The binder covers an exposed β-strand edge and a neighbouring patch of aromatic, aliphatic and basic side chains on its target, a TF-B3 domain-containing protein from Rubroshorea leprosula. The design is a 75-residue minibinder that lays its fifth strand along that edge and its first helix across the patch.

Target sequence: MHLPDVDGGRSVDLTVNASGTQRIFGYYTRDGANRRPVLRSGWRSYVRDKGLQVGHKILFQCVDGFPQYQISAKKKIILLGQETWAEF

Starting binder: MIEKIKVIAKENGKKLDEFLGDLDDLPYALIYFAEKYRDSNFNLEIYFLDKKGKRKKVKSYEFKGKKFKLEYIIQ

Structure prediction before any mutation:
């Protein structure tokens, strides 16, 4: 069964493991339009705390266990003369 | 440059649902559909849209209780 189509907003809070620290990512959507307003409260804090920039990589996973969702950030480094992605 | 994304949920080739948003919305769109349709067998098709709105399919996930892994580079 599909979720009902509602005119009101819908709020979803997700518990996410960010490199061993639990964070709450909030996602607020309005109904049915092709483009919906989005509130990303936990995401903005994560971005600020990590100093995320253009060119950084995000890995987002659904895994077994709790919290079910994991997020990590990687940056490109030179290791032994070769570019590689390192978690930070 | 990628302007928008579209995520389409399909079951047996038929569109079940869709999401249109910005690239930053991609993780939330995946989680939203995974939670909304967690008891169904379905596929998510992810499309990047260019400035002209032309779709390019980028990723497909099969959801039958499966784990997922999303990587993307911040634009």
């Amino acid at each position: 069964m599909h979720l009902p189509d509602v005119d009101g907003g819908r709020s979803v809070d997700l518990t996410v493991n960010a490199s061993g620290t639990q964070r709450i990512f909030g996602y607020y959507t309005r109904d049915g339009a092709n483009r919906r307003p989005v509130l990303r409260s936990g995401w903005r804090s994560y971005v600020r705390d990590k100093g995320l920039q253009v060119g950084h990589k995000i890995l987002f996973q659904c895994v077994d266990g709790f919290p079910q969702y994991q997020i990590s950030a990687k940056k490109k480094i030179i290791l032994l003369g070769q570019e590689t992605w390192a978690e930070f | 440059m990628i302007e928008k994304i579209k995520v389409i949920a399909k079951e047996n080739g038929k569109k079940l649902d869709e999401f249109l948003g910005d690239l930053d919305d991609l993780p939330y769109a995946l989680i939203y559909f995974a939670e909304k349709y967690r008891d169904s067998n379905f596929n998510l098709e992810i499309y990047f849209l260019d400035k002209k709105g032309k779709r390019k399919k980028v990723k497909s996930y099969e959801f039958k209780g499966k784990k997922f892994k999303l990587e993307y580079i911040i634009q």

All structures and outcomes here are computed, so experiments might show something different. Each variant is compared with the baseline, the best design so far. Substituted residues belong to the binder, and the partners they touch belong to the target.

## Positions 24 and 28

Q: Asp24 grazes the target's Arg40, while Tyr28 rests against Phe25, Tyr27, Arg40 and Trp43. Is the variant with serine in place of Asp24 and aspartate in place of Tyr28 predicted to be affinity-enhancing, affinity-reducing or neutral?

A: Neutral, so the baseline stays. Ser24 brushes Trp43 and Asp28 meets Leu39. New contact between the binder's Tyr32 and the target's Pro37 may help offset the lost ring.

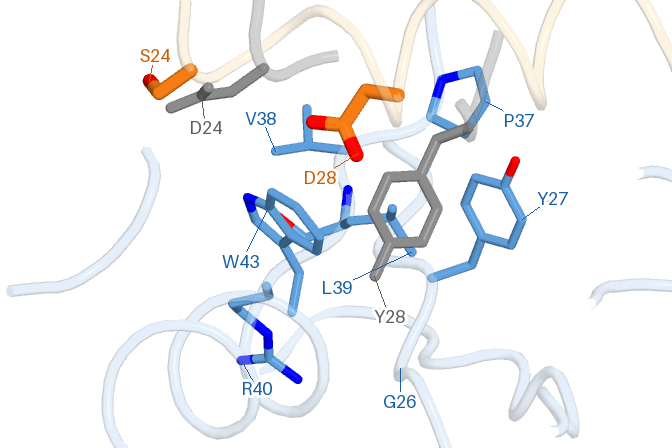
Ser24 and Asp28 near the target's Leu39, Arg40 and Trp43, with old side chains gray, new ones orange and target residues blue. Here and below, any dashes link polar atoms that lie close in one sampled model; the text counts only contacts that most of the models share.

## Position 20

Q: Leu20, on the second strand, only skims the target's Asn34. With lysine in place of Leu20, would predicted binding be weaker or stronger?

A: Probably neither, and the baseline stands. Lys20 just reaches Arg36, suggesting a peripheral position. The binder's Asp25 loses its salt bridge to the target's Arg40 without evident cost.

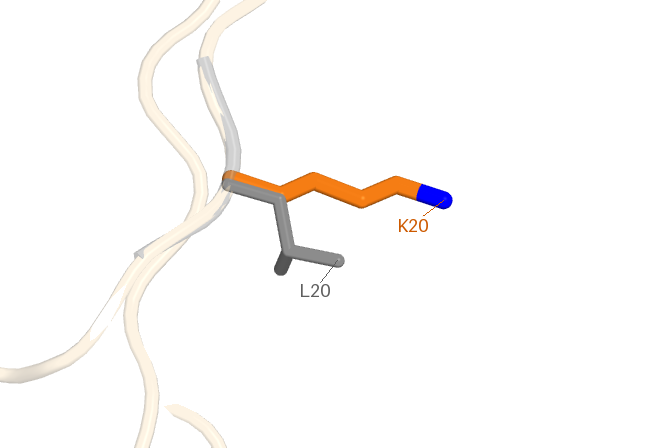
Lysine in place of Leu20, with the old binder laid onto the new pose and no target residue near enough to draw.

## Position 24

Q: The loop residue Asp24 makes only glancing contact with the target's Arg40. How would modelled binding shift with phenylalanine in place of Asp24?

A: It would probably strengthen, and this becomes the baseline. The pose shifts, and Phe24 settles against Trp43, Val47 and Leu52, with a backbone hydrogen bond to Trp43. The ring likely covers a greasy surface that aspartate and serine cannot fill.

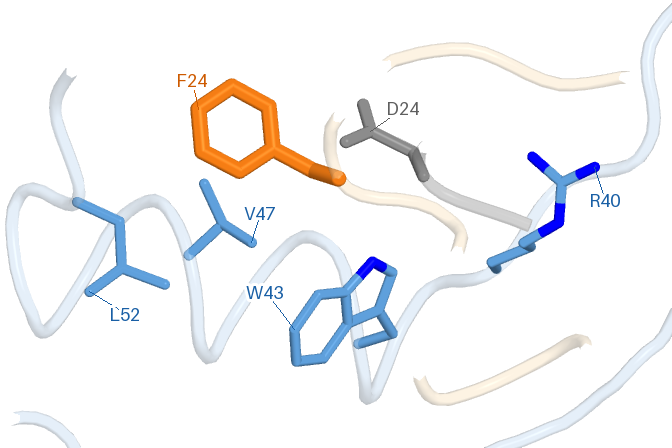
Phenylalanine in place of Asp24, beside the target's Arg40, Trp43, Val47 and Leu52.

## Positions 31 and 70

Q: Ile31, on the helix, touches the target's Leu14, Phe60 and Tyr69, and Leu70 pairs its backbone with Phe60. What are methionine in place of Ile31 and isoleucine in place of Leu70 expected to do to binding?

A: Likely nothing, and neither is kept. Met31 adds Phe25 to the same partners, and Ile70 retains the backbone bond. Both exchanges appear to conserve the existing hydrophobic fit.

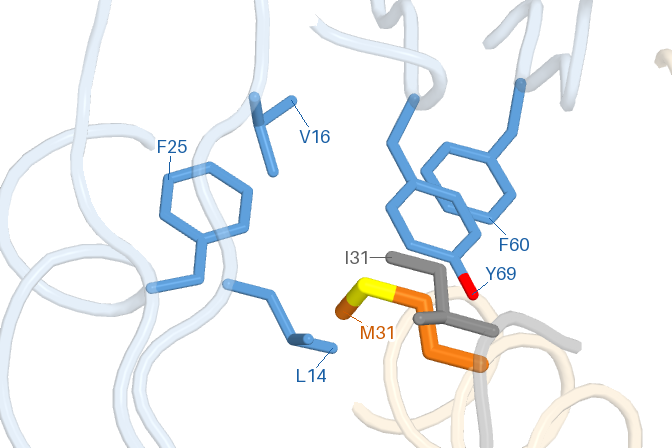
Methionine in place of Ile31, among the target's Leu14, Val16, Phe25, Phe60 and Tyr69.

## Position 31

Q: Consider methionine in place of Ile31 alone, at that same cluster of the target's Leu14, Phe60 and Tyr69. Does it raise, lower or preserve predicted binding?

A: It preserves it, leaving the baseline unchanged. Met31 also reaches Val16 and Phe25, but its greater flexibility may cancel the benefit of touching more residues.

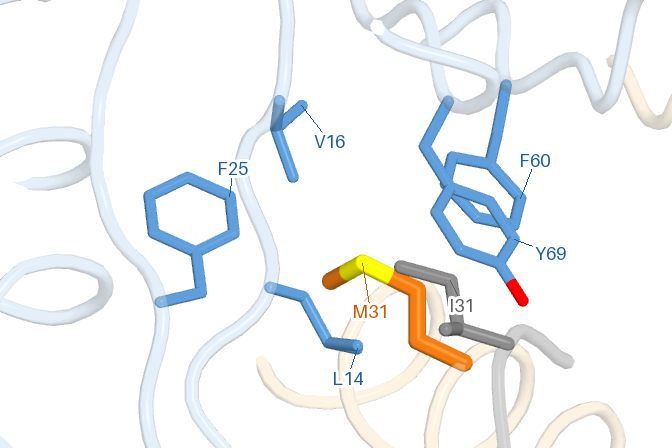
Methionine alone in place of Ile31, with the target's Leu14, Val16, Phe25, Phe60 and Tyr69.

## Position 32

Q: Tyr32, on the helix, has no steady partner on the target. Would you classify phenylalanine in place of Tyr32 as enhancing, reducing or neutral for predicted affinity?

A: Neutral, and it is not adopted. Phe32 leans on Tyr27, while the binder's Phe68 loses touch with the target's Gln61. The hydroxyl seems dispensable in this baseline.

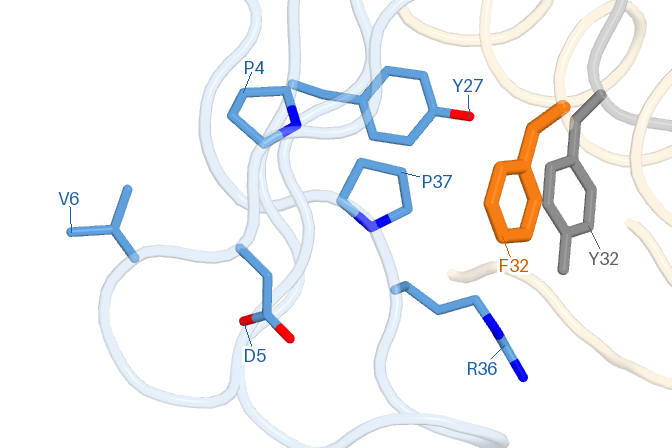
Phenylalanine in place of Tyr32, near the target's Tyr27, Arg36 and Pro37.

## Position 73

Q: Ile73, on the fifth strand, lies against the target's Gly55, Lys57 and Trp85. Would methionine in place of Ile73 make modelled binding weaker or stronger?

A: Probably neither, so isoleucine stays. Met73 keeps the same partners, suggesting that either nonpolar chain serves here.

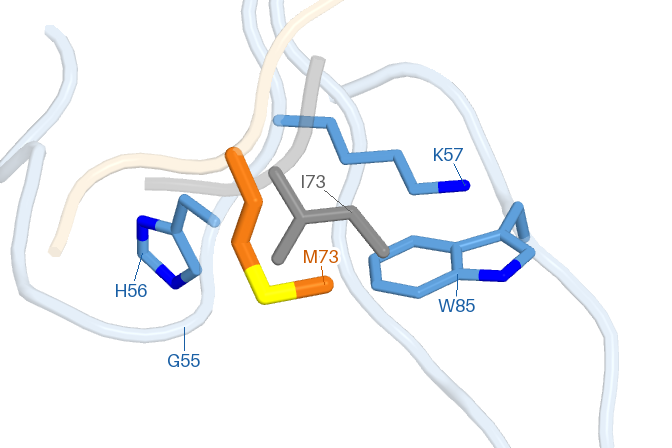
Methionine in place of Ile73, beside the target's Gly55, Lys57 and Trp85.

## Positions 31 and 71

Q: Ile31 sits against the target's Leu14, Phe60 and Tyr69, and Glu71 lies along Lys57 and Leu59. How would predicted binding shift with valine in place of Ile31 and tryptophan in place of Glu71?

A: It would likely weaken, and both are dropped. Each keeps its partners and Val31 adds Leu3, but the pose shifts and the binder's Glu35 loses its hydrogen bond to the target's Tyr69. A smaller helix residue, the loss of an acid beside Lys57, or both could be responsible.

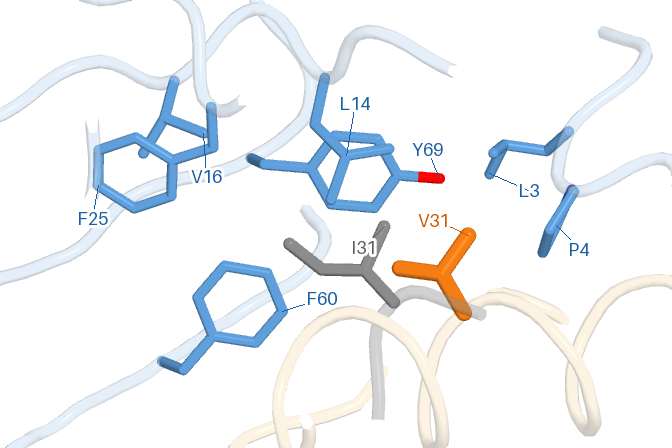
Valine in place of Ile31, near the target's Leu3, Leu14, Phe60 and Tyr69.

## Position 28

Q: Tyr28 now touches the target's Gly26, Tyr27 and Arg40, and hydrogen-bonds to the backbone of Tyr27. What is phenylalanine in place of Tyr28 expected to do to binding?

A: Likely nothing, and the baseline holds. Phe28 nestles against Tyr27, Leu39 and Trp43, perhaps trading the hydrogen bond for nonpolar contact of similar worth.

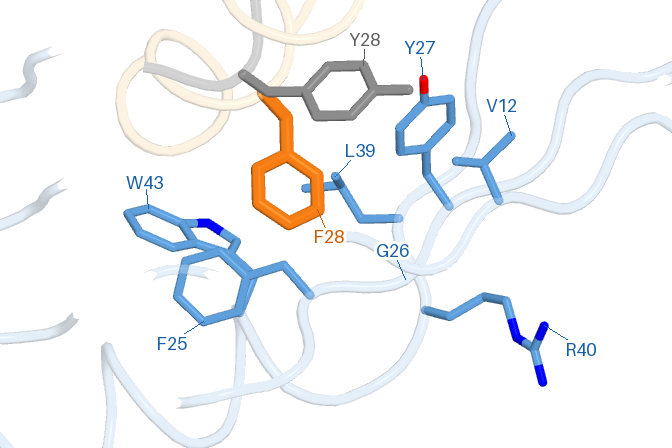
Phenylalanine in place of Tyr28, among the target's Tyr27, Leu39, Arg40 and Trp43.

## Position 67

Q: The loop residue Lys67 forms a salt bridge with the target's Asp64. Does leucine in place of Lys67 raise, lower or preserve computed binding?

A: It preserves it, and lysine remains. Leu67 rests on Val63 and Asp64. An exposed salt bridge competes with water, which may be why modest packing can replace it.

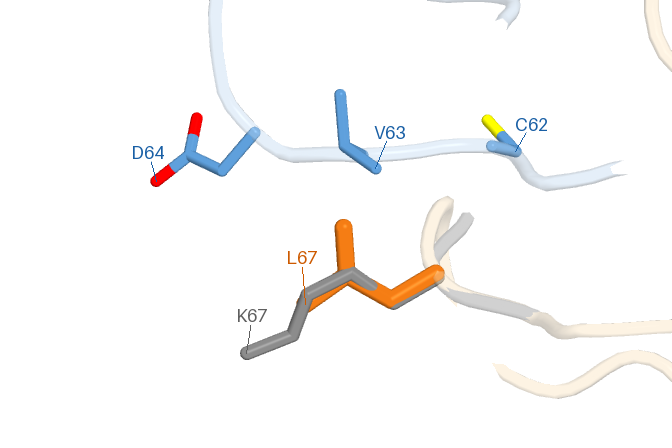
Leucine in place of Lys67, next to the target's Cys62, Val63 and Asp64.

## Positions 36 and 70

Q: Lys36, on the helix, has no lasting target contact, and Leu70 bonds to the target's Phe60 through its backbone. Are glutamate in place of Lys36 and isoleucine in place of Leu70 together predicted to be affinity-enhancing, affinity-reducing or neutral?

A: Affinity-enhancing, and both enter the baseline. Glu36 forms a salt bridge with Arg10 and lies against Tyr27, hydrogen-bonding to it, while Ile70 keeps the backbone bond. An acid plausibly suits this basic neighbourhood, though neither substitution is tested alone.

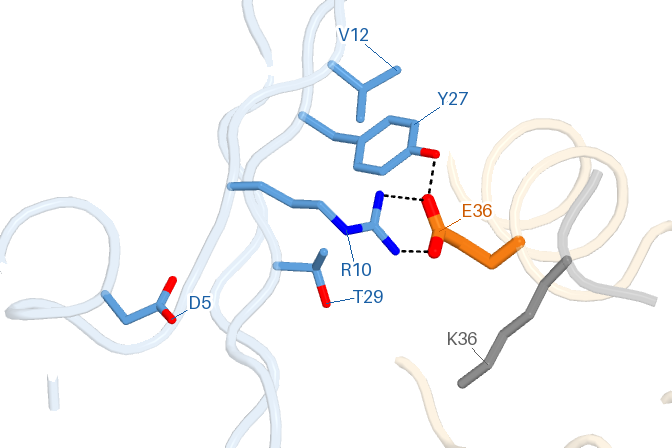
Glutamate in place of Lys36, near the target's Arg10, Tyr27 and Thr29.

## Positions 28 and 66

Q: Here Tyr28 touches the target's Phe25, Gly26, Tyr27, Leu39 and Trp43, with a hydrogen bond to the Gly26 backbone. Lys66, in a loop, grazes Cys62 and Gln68. With phenylalanine in place of Tyr28 and arginine in place of Lys66, would predicted binding be weaker or stronger?

A: Much stronger, most likely, and both are carried forward. Phe28 holds Tyr27, Leu39 and Trp43, and Arg66 hydrogen-bonds to Tyr69. Elsewhere, the binder's Asp17, Ala34 and Arg38 engage the target's Arg35, Phe60 and Gln68, respectively. Phe28 alone was neutral on an earlier baseline, so the gain may come from arginine's reach or from the combination.

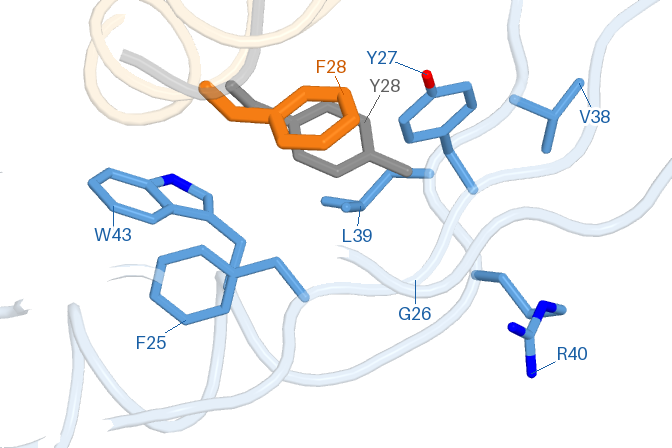
Phenylalanine in place of Tyr28, with the target's Phe25, Tyr27, Leu39 and Trp43.

## Position 28 again

Q: Phe28 lies among the target's Tyr27, Leu39 and Trp43. How would modelled binding shift with isoleucine in place of Phe28?

A: It would likely weaken, so phenylalanine stays. Ile28 keeps Leu39 and Trp43 but misses Tyr27, and the binder's Asp17 leaves the target's Arg35. A ring seems to span this site better in the current pose, although the starting design tolerated aspartate here alongside Ser24.

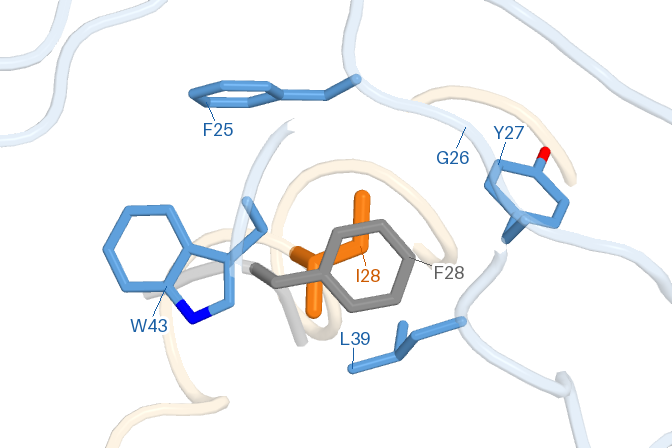
Isoleucine in place of Phe28, near the target's Tyr27, Leu39 and Trp43.

## Positions 66 and 71

Q: Arg66 hydrogen-bonds to the target's Tyr69, and Glu71 forms a salt bridge with Lys57. What are tyrosine in place of Arg66 and aspartate in place of Glu71 expected to do to binding?

A: Likely diminish it greatly, and neither is kept. Tyr66 finds no steady partner, whereas Asp71 retains the salt bridge and touches Leu59. The binder's Ala34 also loses a backbone bond to the target's Tyr69. Weaker anchoring there is a plausible cause, but the two substitutions cannot be separated.

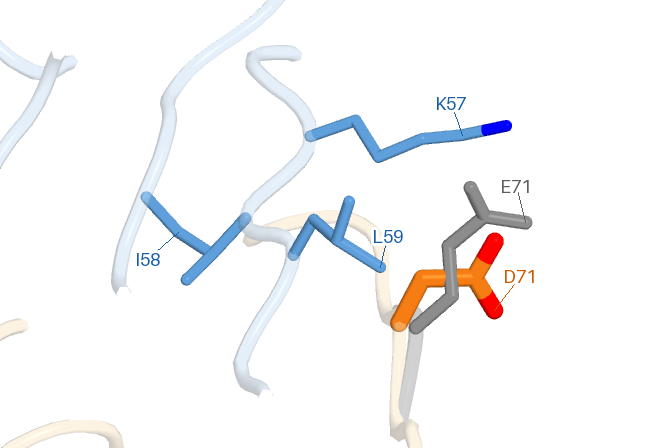
Aspartate in place of Glu71, beside the target's Lys57, Ile58 and Leu59.

## Positions 19 and 74

Q: Phe19 rests on the target's Pro37. Ile74, on the fifth strand, touches Val54, His56 and Ile58 and pairs its backbone with Gly55 and His56. Do leucine in place of Phe19 and histidine in place of Ile74 raise, lower or preserve predicted binding?

A: They lower it sharply and are discarded. Neither new residue holds a steady target contact. Polar histidine may loosen the end of the paired strand, though the lost ring at position 19 could also matter.

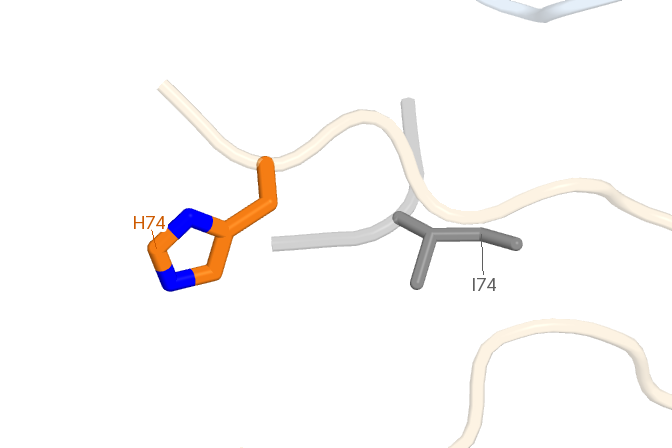
Histidine in place of Ile74, with the old binder laid onto the new pose and no target residue near enough to draw.

## Positions 38 and 70

Q: Arg38, in a loop, hydrogen-bonds to the target's Gln68, and Ile70 pairs with the Phe60 backbone. Are glutamine in place of Arg38 and leucine in place of Ile70 predicted to be affinity-enhancing, affinity-reducing or neutral?

A: Affinity-reducing, so the baseline stands. Gln38 only brushes Gln68, Leu70 keeps the backbone bond, and the binder's Arg66 lets go of the target's Tyr69. The polar network may have loosened, but either substitution could contribute.

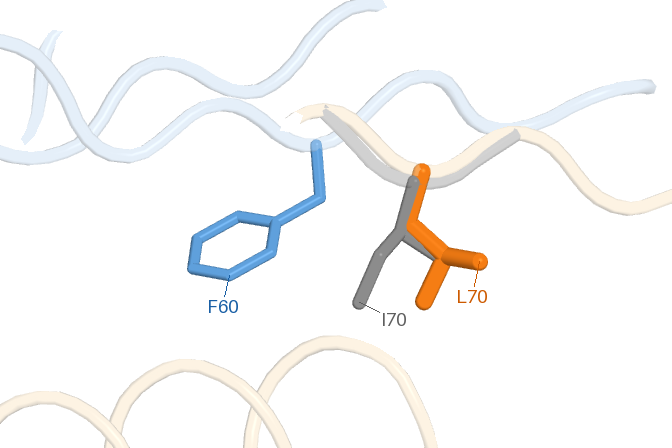
Leucine in place of Ile70, next to the target's Phe60.

## Position 25

Q: Asp25, at the start of the helix, now forms a salt bridge with the target's Arg44. Would lysine in place of Asp25 make predicted binding weaker or stronger?

A: Weaker, most likely, and aspartate stays. Lys25 lies against Leu39, and the binder's Phe24 and Pro27 both lose interactions with the target's Trp43. A positive charge near Arg44 probably unsettles this end of the helix.

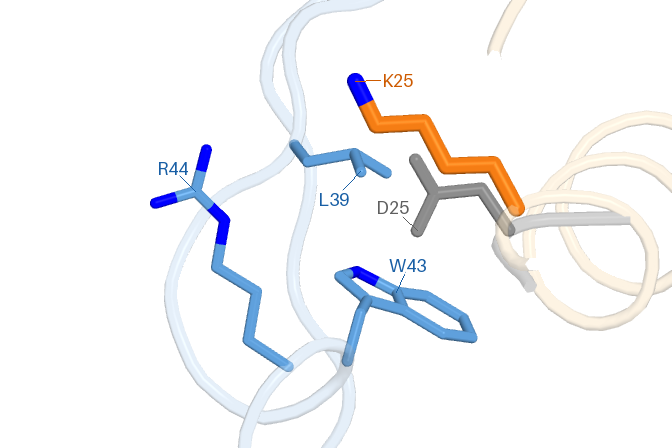
Lysine in place of Asp25, near the target's Leu39, Trp43 and Arg44.

## Position 27

Q: Pro27, early in the helix, touches the target's Trp43, Ile58 and Ile71. How would modelled binding shift with alanine in place of Pro27?

A: It would probably strengthen, and the substitution is kept. Ala27 touches only Trp43, while the binder's Glu18 and Tyr32 gain the target's Arg36 and Thr29, respectively. Local contacts do not explain the gain; perhaps alanine lets the helix settle more comfortably.

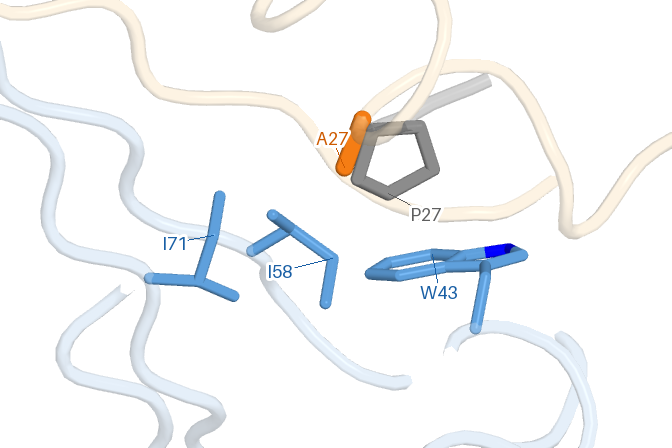
Alanine in place of Pro27, with the target's Trp43, Ile58 and Ile71.

## What this target wants

That variant is the best overall, predicted to bind far better than the start. It carries Phe24, Ala27, Phe28, Glu36, Arg66 and Ile70.

Final binder: MIEKIKVIAKENGKKLDEFLGDLFDLAFALIYFAEEYRDSNFNLEIYFLDKKGKRKKVKSYEFKGRKFKIEYIIQ

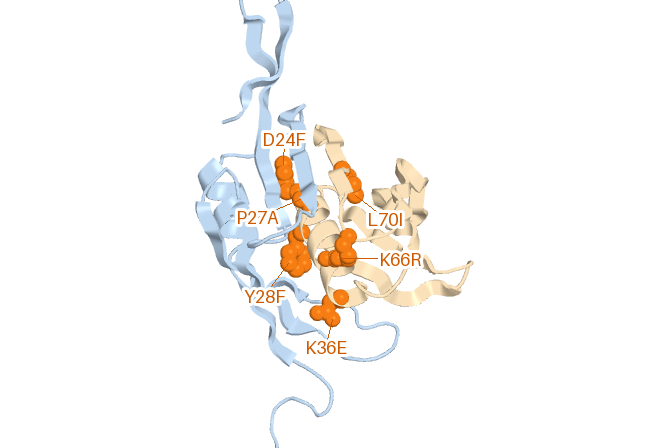
The final complex, with the target pale blue, the binder pale orange and side chains that differ from the start as orange spheres.

The predictions favor a binder strand, residues 68 to 74, paired with the target's backbone from Gly55 to Cys62 and anchored by nonpolar Ile74. Beside it, they favor phenylalanine at binder position 24 against the target's Val47 and Leu52, a ring at 28 between Tyr27 and Trp43, small alanine at 27, and isoleucine or methionine at 31 against Phe60 and Tyr69.

Around this core, the favored designs place acids at binder positions 25, 36 and 71, facing the target's Arg44, Arg10 and Lys57, and arginines at 38 and 66, reaching Gln68 and Tyr69. Support for several of these comes only from paired substitutions.

The predictions argue against lysine at binder position 25 and isoleucine at 28, and against pairing Val31 with Trp71, Tyr66 with Asp71, Leu19 with His74, or Gln38 with Leu70.